# Mutating a nanobody against a BcepMu gp16 family protein

The target is a phage-associated protein of the BcepMu gp16 family, from Gammaproteobacteria.

Target sequence: MPATVTPEQAREALDRRGMSIAEFSRKHGLNKNLVSDLLNGRIKGRRGEAHRAAVLLGIKDGVIEQ

Starting nanobody, numbered sequentially along the chain: QLQLQESGPGLVKPSETLSLTCTVSGGSVSNRYYYWGWIRQPPGKGLEWIGDISSIGSPHYNPSLENRVTISVDTSKNQFSLKLSSVTAADTAVYYCARGRIGDDLGSWAGVRGQGTLVTVSS

Computed backbone of the complex, before any changes:
């Protein structure tokens, strides 16, 4: 399985679902501007809610389940 | 290992409600880094995304089905479920539950999923 995708690929995946940045943000309890910054490549999602958002978008690997 | 297992009746009568449960093992439905979804494949056709639900209980549904679909989570049993009301023969399909991230869904819901369960709608 792919480990991660680019911000552009993540945006395309949202588009295929018909899900706006605002809808995605509400669905996951995230800040809309934070999600926008990640999808435009302005931030990398190193900590906290930015990390969680990046993982949910598939841009970054998250917590490994065992 | 994370595993997903679908369960529920394989035969449902027209106009009734199709009800399926996905049991998650080796992981938690409350995991904040994933969401949980349902897809189906009618005989001889491609995969169709039905809907999914976030760790905070917020669902998102396929617009073509949204008036008939409910997805819910039972954290105490580590399960999530699908109810599809007012079924017809067109709802006959193999149903899969899945764990995903947006990037995993490159048009096919390529995240971790169960083996699938056939549900037939018939008198």
């Amino acid at each position: 399985m792919p480990a991660t995708v680019t911000p552009e690929q993540a945006r395309e995946a949202l588009d295929r679902r018909g899900m706006s940045i605002a809808e995605f943000s509400r669905k996951h309890g995230l800040n809309k501007n934070l999600v926008s910054d990640l999808l435009n490549g302005r931030i990398k999602g190193r900590r906290g809610e930015a990390h969680r958002a990046a993982v949910l978008l598939g841009i970054k690997d998250g917590v490994i389940e065992q | 290992q994370l595993q997903l297992q679908e369960s529920g009746p394989g035969l449902v009568k027209p106009s009734e409600t199709l009800s399926l449960t996905c049991t998650v093992s080796g992981g938690s439905v409350s995991n904040r880094y994933y969401y949980w979804g349902w897809i189906r494949q009618p005989p001889g056709k491609g995969l169709e995304w039905i809907g999914d639900i976030s760790s905070i209980g917020s669902p998102h549904y396929n617009p073509s089905l949204e008036n008939r679909v409910t997805i819910s989570v039972d954290t105490s049993k580590n399960q999530f479920s699908l109810k599809l009301s007012s079924v017809t023969a067109a709802d006959t399909a193999v149903y899969y539950c899945a764990r995903g991230r947006i990037g995993d869904d490159l048009g096919s819901w390529a995240g971790v999923r169960g083996q699938g369960t056939l549900v037939t709608v018939s008198s």

All structures and binding outcomes here are computed predictions, not measurements.

## Y35D, I102P and G103L

With Y35D, I102P and G103L, predicted affinity increases greatly over the starting design. The pose shifts, and L103 takes over the hydrophobic patch of target A13, L14, F24 and L57 from I102, while P102 rests against target F24, H28 and L56. D35 trades the tyrosine's contacts for a salt bridge to target K27 and a hydrogen bond to H28. Fuller nonpolar coverage plausibly helps, though no mutation can be credited alone. This becomes the running best.

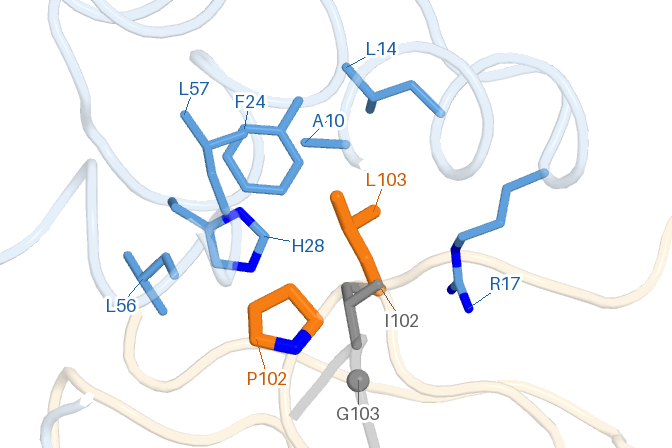
I102P and G103L near target L14, F24 and L57, with the old binder laid onto the new pose (old side chains gray, new orange, target blue). Dashes in these pictures mark polar contacts in a single prediction; some don't hold up in repeat predictions, and the text doesn't count them.

## H60S and D104S

Adding H60S and D104S makes the modelled interaction stronger. H60 lies against target R17, M19 and K27, whereas the smaller serine hydrogen-bonds to K27 and may suit these basic surroundings better. Binder residue 104 only grazes target R17 in either form. Both mutations carry forward.

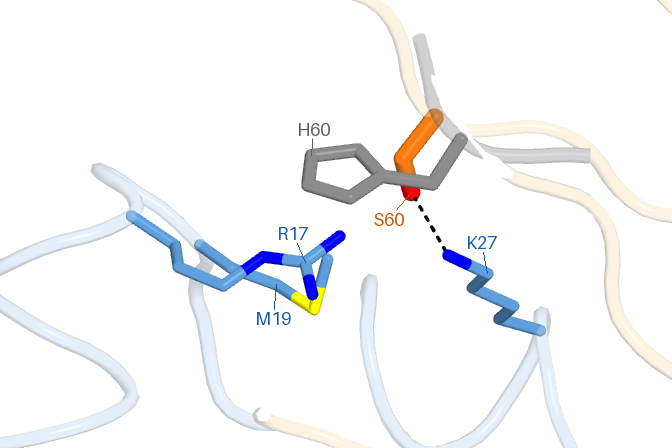
H60S beside target R17, M19 and K27.

## Y33R, S60Q and L103K

Computed binding goes down sharply with Y33R, S60Q and L103K. No reliable pose emerges, so the new contacts are unknown. Charged side chains probably suit neither target V55 and I64, where Y33 sits, nor the hydrophobic patch under L103.

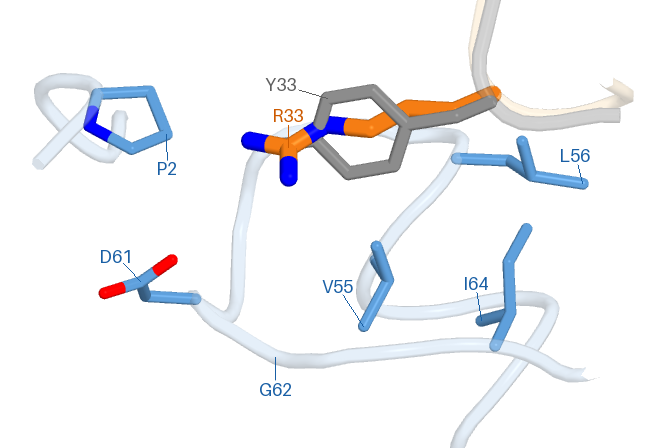
Y33R overlaid on the earlier pose, near target V55 and I64.

## S60Y, P102V and L103A

Together, S60Y, P102V and L103A are predicted to destabilize the complex greatly. In a shifted pose, Y60 hydrogen-bonds to the backbone of target R17 and G18, and V102 exchanges target H28 and L56 for M19 and K27. A103 reaches only target L57, suggesting that alanine is too short to cover the patch.

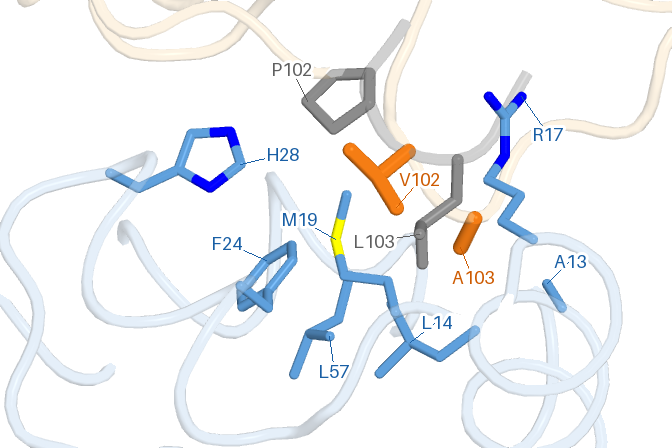
P102V and L103A with target M19, F24 and L57.

## R32L, S54Y and L103V

The modelled interaction gets much weaker with R32L, S54Y and L103V, and the binder's placement becomes uncertain. In the running best, S54 hydrogen-bonds to the backbone of target K27, where tyrosine may be too bulky. Valine may also reach the patch less well than L103.

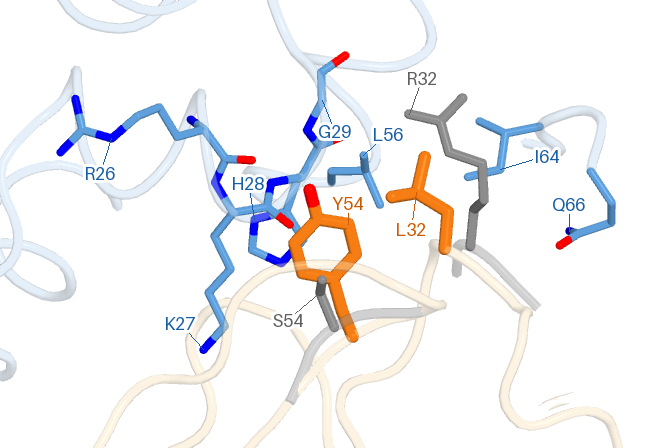
R32L and S54Y overlaid on the earlier pose, near target K27, H28 and Q66.

## D52E, S58W and P102L

D52E, S58W and P102L decrease predicted affinity substantially. D52 forms salt bridges with target R17 and K27, but E52 keeps only the first. W58 extends to target R26, and L102 leaves target H28 and L56 for R17 and M19 as the pose shifts. The larger side chains may push the binder out of register.

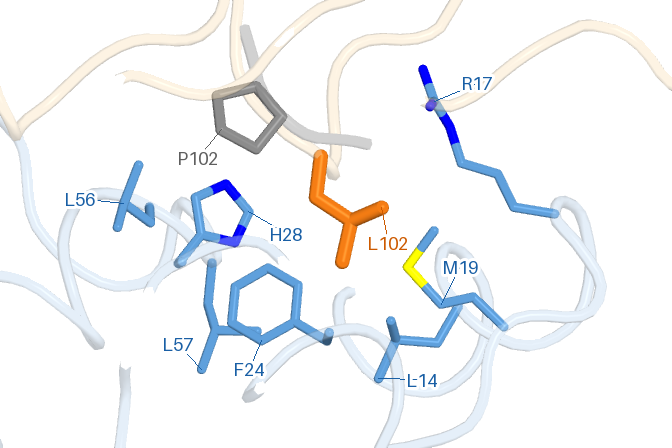
P102L among target R17, M19, F24 and H28.

## Y33M, D35G and S54K

With Y33M, D35G and S54K, computed binding falls steeply, and no dependable pose is found. Glycine cannot make the side-chain hydrogen bond from D35 to target H28, and K54 would bring a positive charge close to target K27. Either could contribute.

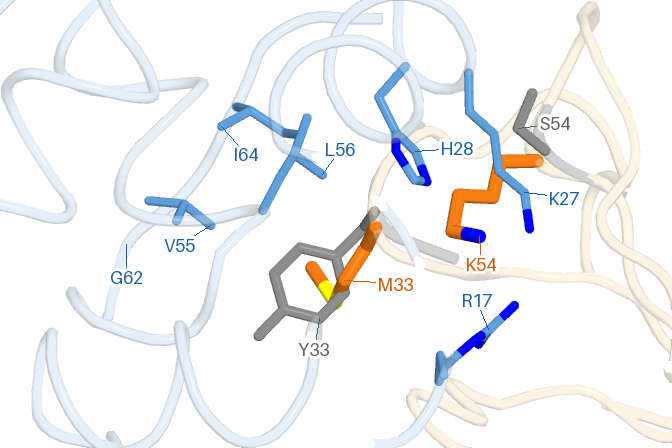
Y33M and S54K overlaid on the earlier pose, near target K27, V55 and I64.

## N31S, D35A and S54Y

A large drop in predicted affinity follows N31S, D35A and S54Y. The original residues hydrogen-bond to target Q66, H28 and K27, respectively. The variant cannot be placed with confidence, so disruption of these bonds is only an inference.

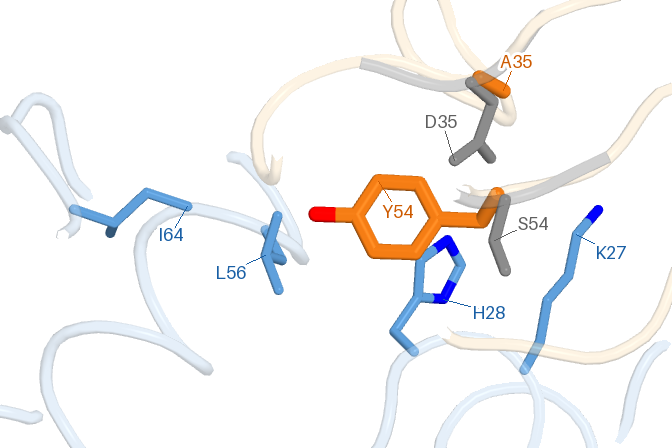
S54Y and D35A overlaid on the earlier pose, near target K27 and H28.

## S30N, N31Q and I56S

S30N, N31Q and I56S make the modelled interaction far weaker. Neither N30 nor Q31 holds a steady contact, so the hydrogen bond from N31 to target Q66 is gone. S56 bonds to the backbone of target K27 but gives up isoleucine's packing against K27 and H28, which may be the more useful contact.

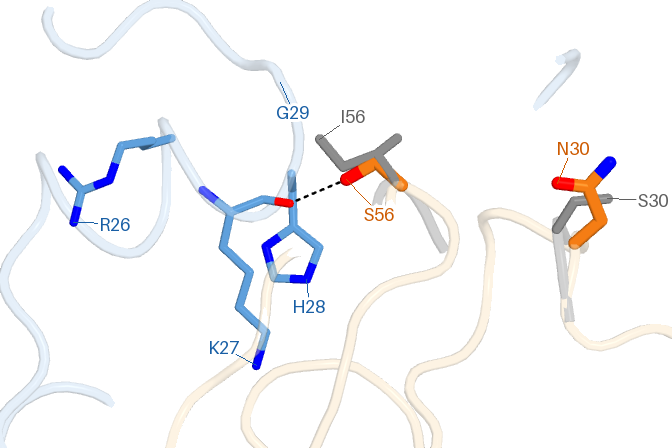
I56S and S30N, shown with target K27 and H28.

## N31G, D35T and R101Q

The combination of N31G, D35T and R101Q is predicted to destabilize the complex markedly. These positions lose their hydrogen bonds to target Q66, H28 and the V55 backbone, respectively, and binder D52 loses its salt bridge to target R17. Contacts gained elsewhere apparently do not compensate.

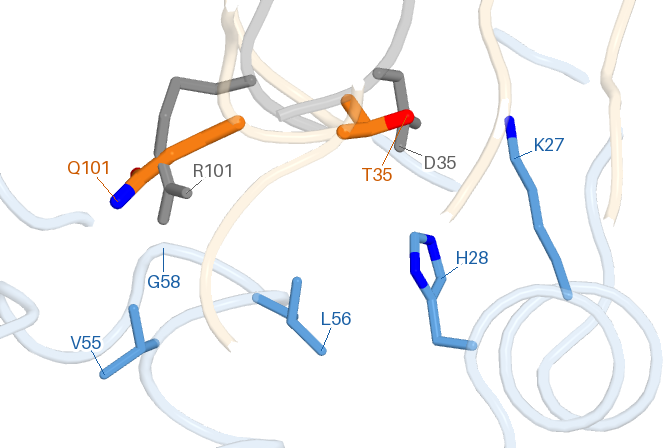
R101Q and D35T near target H28, V55 and G58.

## N31S and R32L

Computed binding goes down with N31S and R32L. Leucine removes a positive charge near target R52 and lies against R52, I64 and Q66. However, both binder positions lose their hydrogen bonds to target Q66, which may outweigh any relief from repulsion. The running best is still the design that added H60S and D104S.

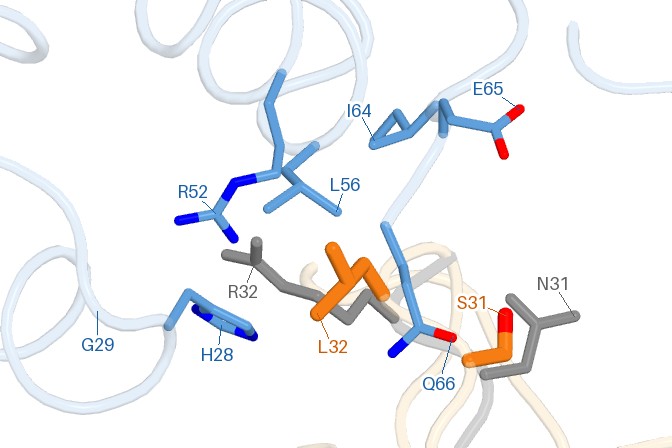
R32L and N31S near target R52, I64 and Q66.

## Y33A, R101Y and L103M

Predicted affinity increases with Y33A, R101Y and L103M. A33 keeps contact with target I64 but not V55, and Y101 trades a hydrogen bond to the target V55 backbone for packing against M1 and P2. M103 retains target L14 and F24 and exchanges A13 for A10 and L57, perhaps because flexible methionine adapts to the patch. The backbones of M103 and S104 also hydrogen-bond to target R17. All three mutations enter the running best, their separate effects unresolved.

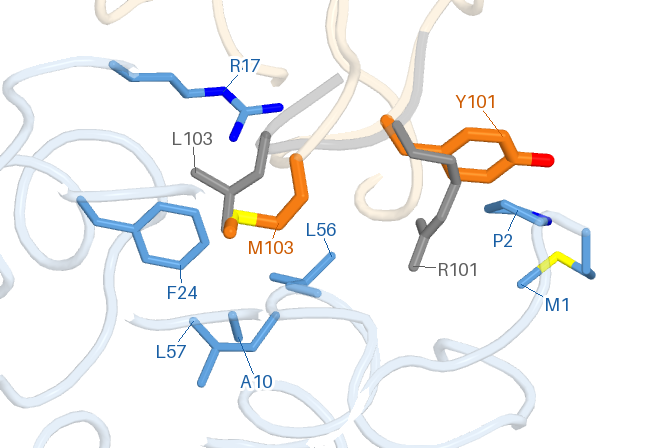
L103M and R101Y with target M1, P2, A10 and F24.

## R32G, S58R and M103L

R32G, S58R and M103L weaken the modelled interaction. Glycine gives up the arginine's contacts with target R52, E65 and Q66, and neighbouring binder N31 and A33 lose theirs too. R58 adds a hydrogen bond to the target R26 backbone. L103 still covers the patch, though without methionine's contacts to target A10 and R17, so losses in either loop could be responsible.

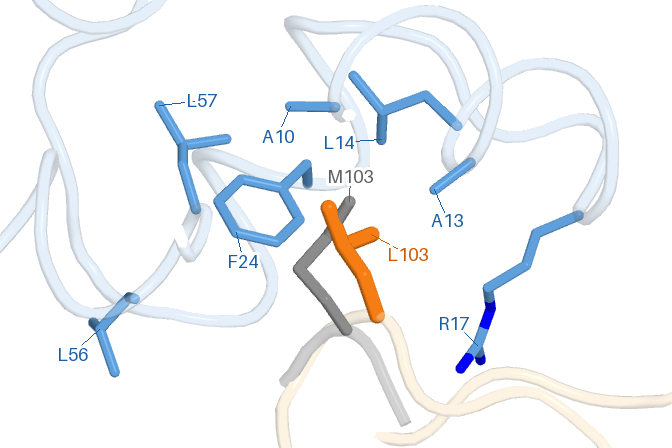
M103L among target A10, A13, L14 and F24.

## S54R, Y101F and D105N

With S54R, Y101F and D105N, predicted affinity decreases greatly and the pose is unresolved. R54 may crowd or repel target K27, while N105 removes a negative charge at the fringe of target R17. F101 lacks only the hydroxyl of the ring that meets target M1 and P2, and its effect cannot be separated.

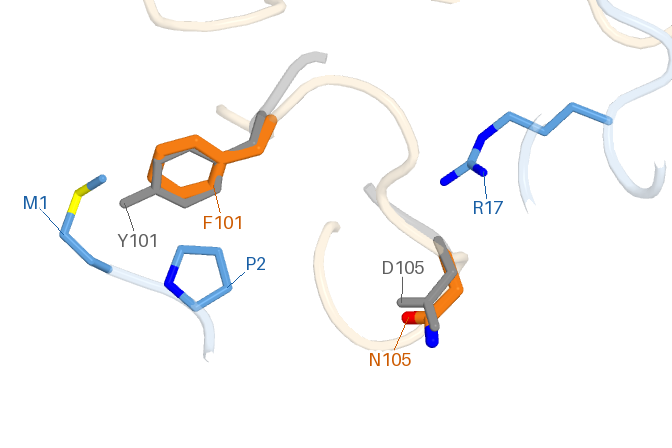
Y101F and D105N overlaid on the earlier pose, near target M1, P2 and R17.

## R32D and A33Y

R32D and A33Y send computed binding far down. D32 gains a salt bridge to target R52, and Y33 touches target M1, V55 and I64, both seemingly favorable. Yet binder positions 31 and 32 lose their hydrogen bonds to target E65 and Q66, which may matter more than pairing the charges.

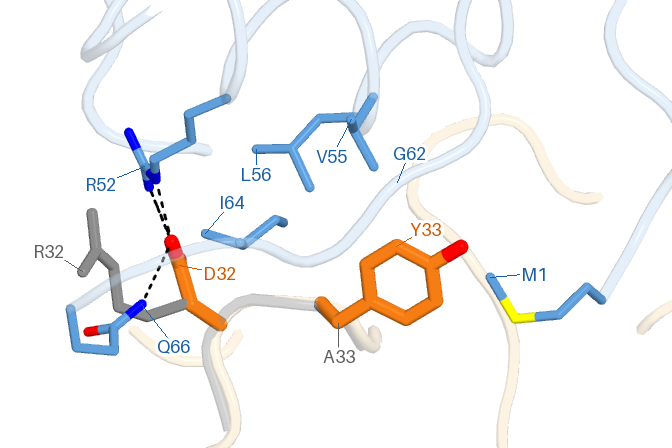
R32D and A33Y near target R52, V55 and I64.

## N31S, R32I and D52R

The modelled interaction becomes much weaker with N31S, R32I and D52R. The binder adopts a different pose, with I32 on the patch previously held by M103 and S31 bonded to the backbone of target L56 and G58. Binder R52 finds no steady partner, consistent with charge reversal breaking the salt bridge to target K27.

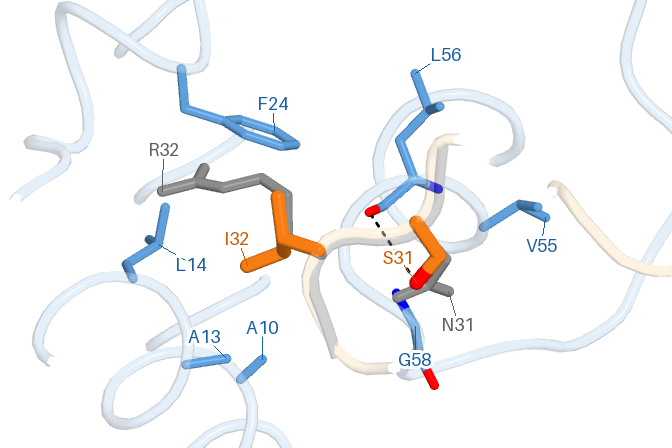
R32I and N31S near target L14, F24 and L56, with the old binder laid onto the new pose.

## R32T, P59G and S104N

R32T, P59G and S104N are predicted to destabilize the complex severely. T32 still hydrogen-bonds to target Q66 but loses R52 and E65, and N104 loses the backbone hydrogen bond to target R17. P59 only brushes target K27, so any cost of glycine may come from a looser loop.

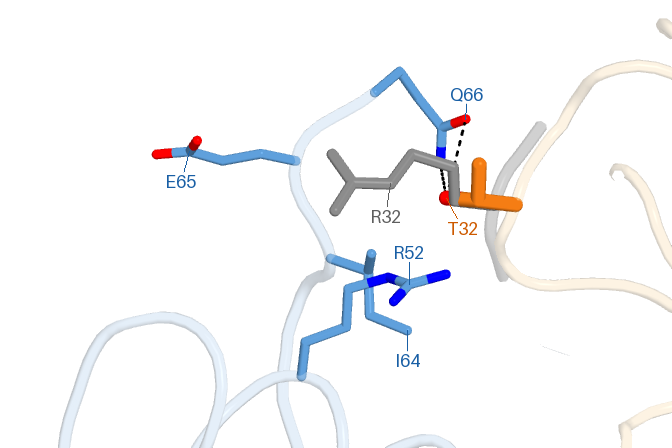
R32T beside target R52, E65 and Q66.

## The resulting design

The overall best carries Y33A, Y35D, H60S, R101Y, I102P, G103M and D104S, and its predicted affinity is far above that of the start.

Final sequence: QLQLQESGPGLVKPSETLSLTCTVSGGSVSNRAYDWGWIRQPPGKGLEWIGDISSIGSPSYNPSLENRVTISVDTSKNQFSLKLSSVTAADTAVYYCARGYPMSDLGSWAGVRGQGTLVTVSS

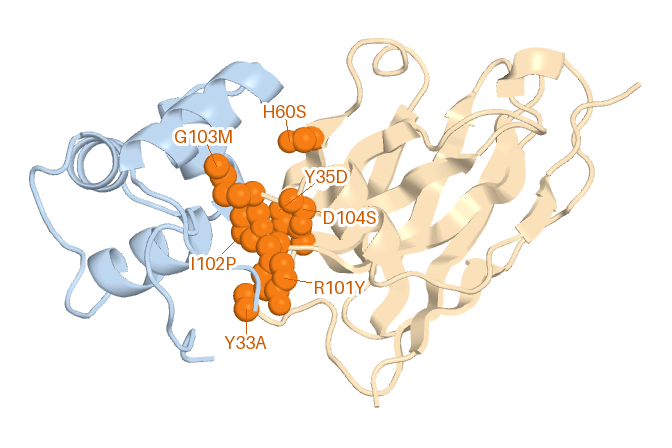
The final complex, with the target pale blue, the binder pale orange and side chains that differ from the start as orange spheres.

## What the predictions favor

Because mutations come in groups, these preferences are inferences. In CDR3, the predictions favor methionine or leucine at 103 against target L14 and F24, proline at 102 against target F24, H28 and L56, and backbone hydrogen bonds to target R17. Tyrosine at 101 can cover the target's N-terminus.

Around target K27 and H28, they favor aspartates at binder positions 35 and 52, serines at 54, 58 and 60, and isoleucine at 56. At the target's C-terminus, they favor hydrogen bonding from binder N31 and R32, despite the nearby target R52.

They disfavor designs with bulky or basic residues at 54, short or charged residues at 103, a reversed charge at 52, or replacements for N31, R32 or D35.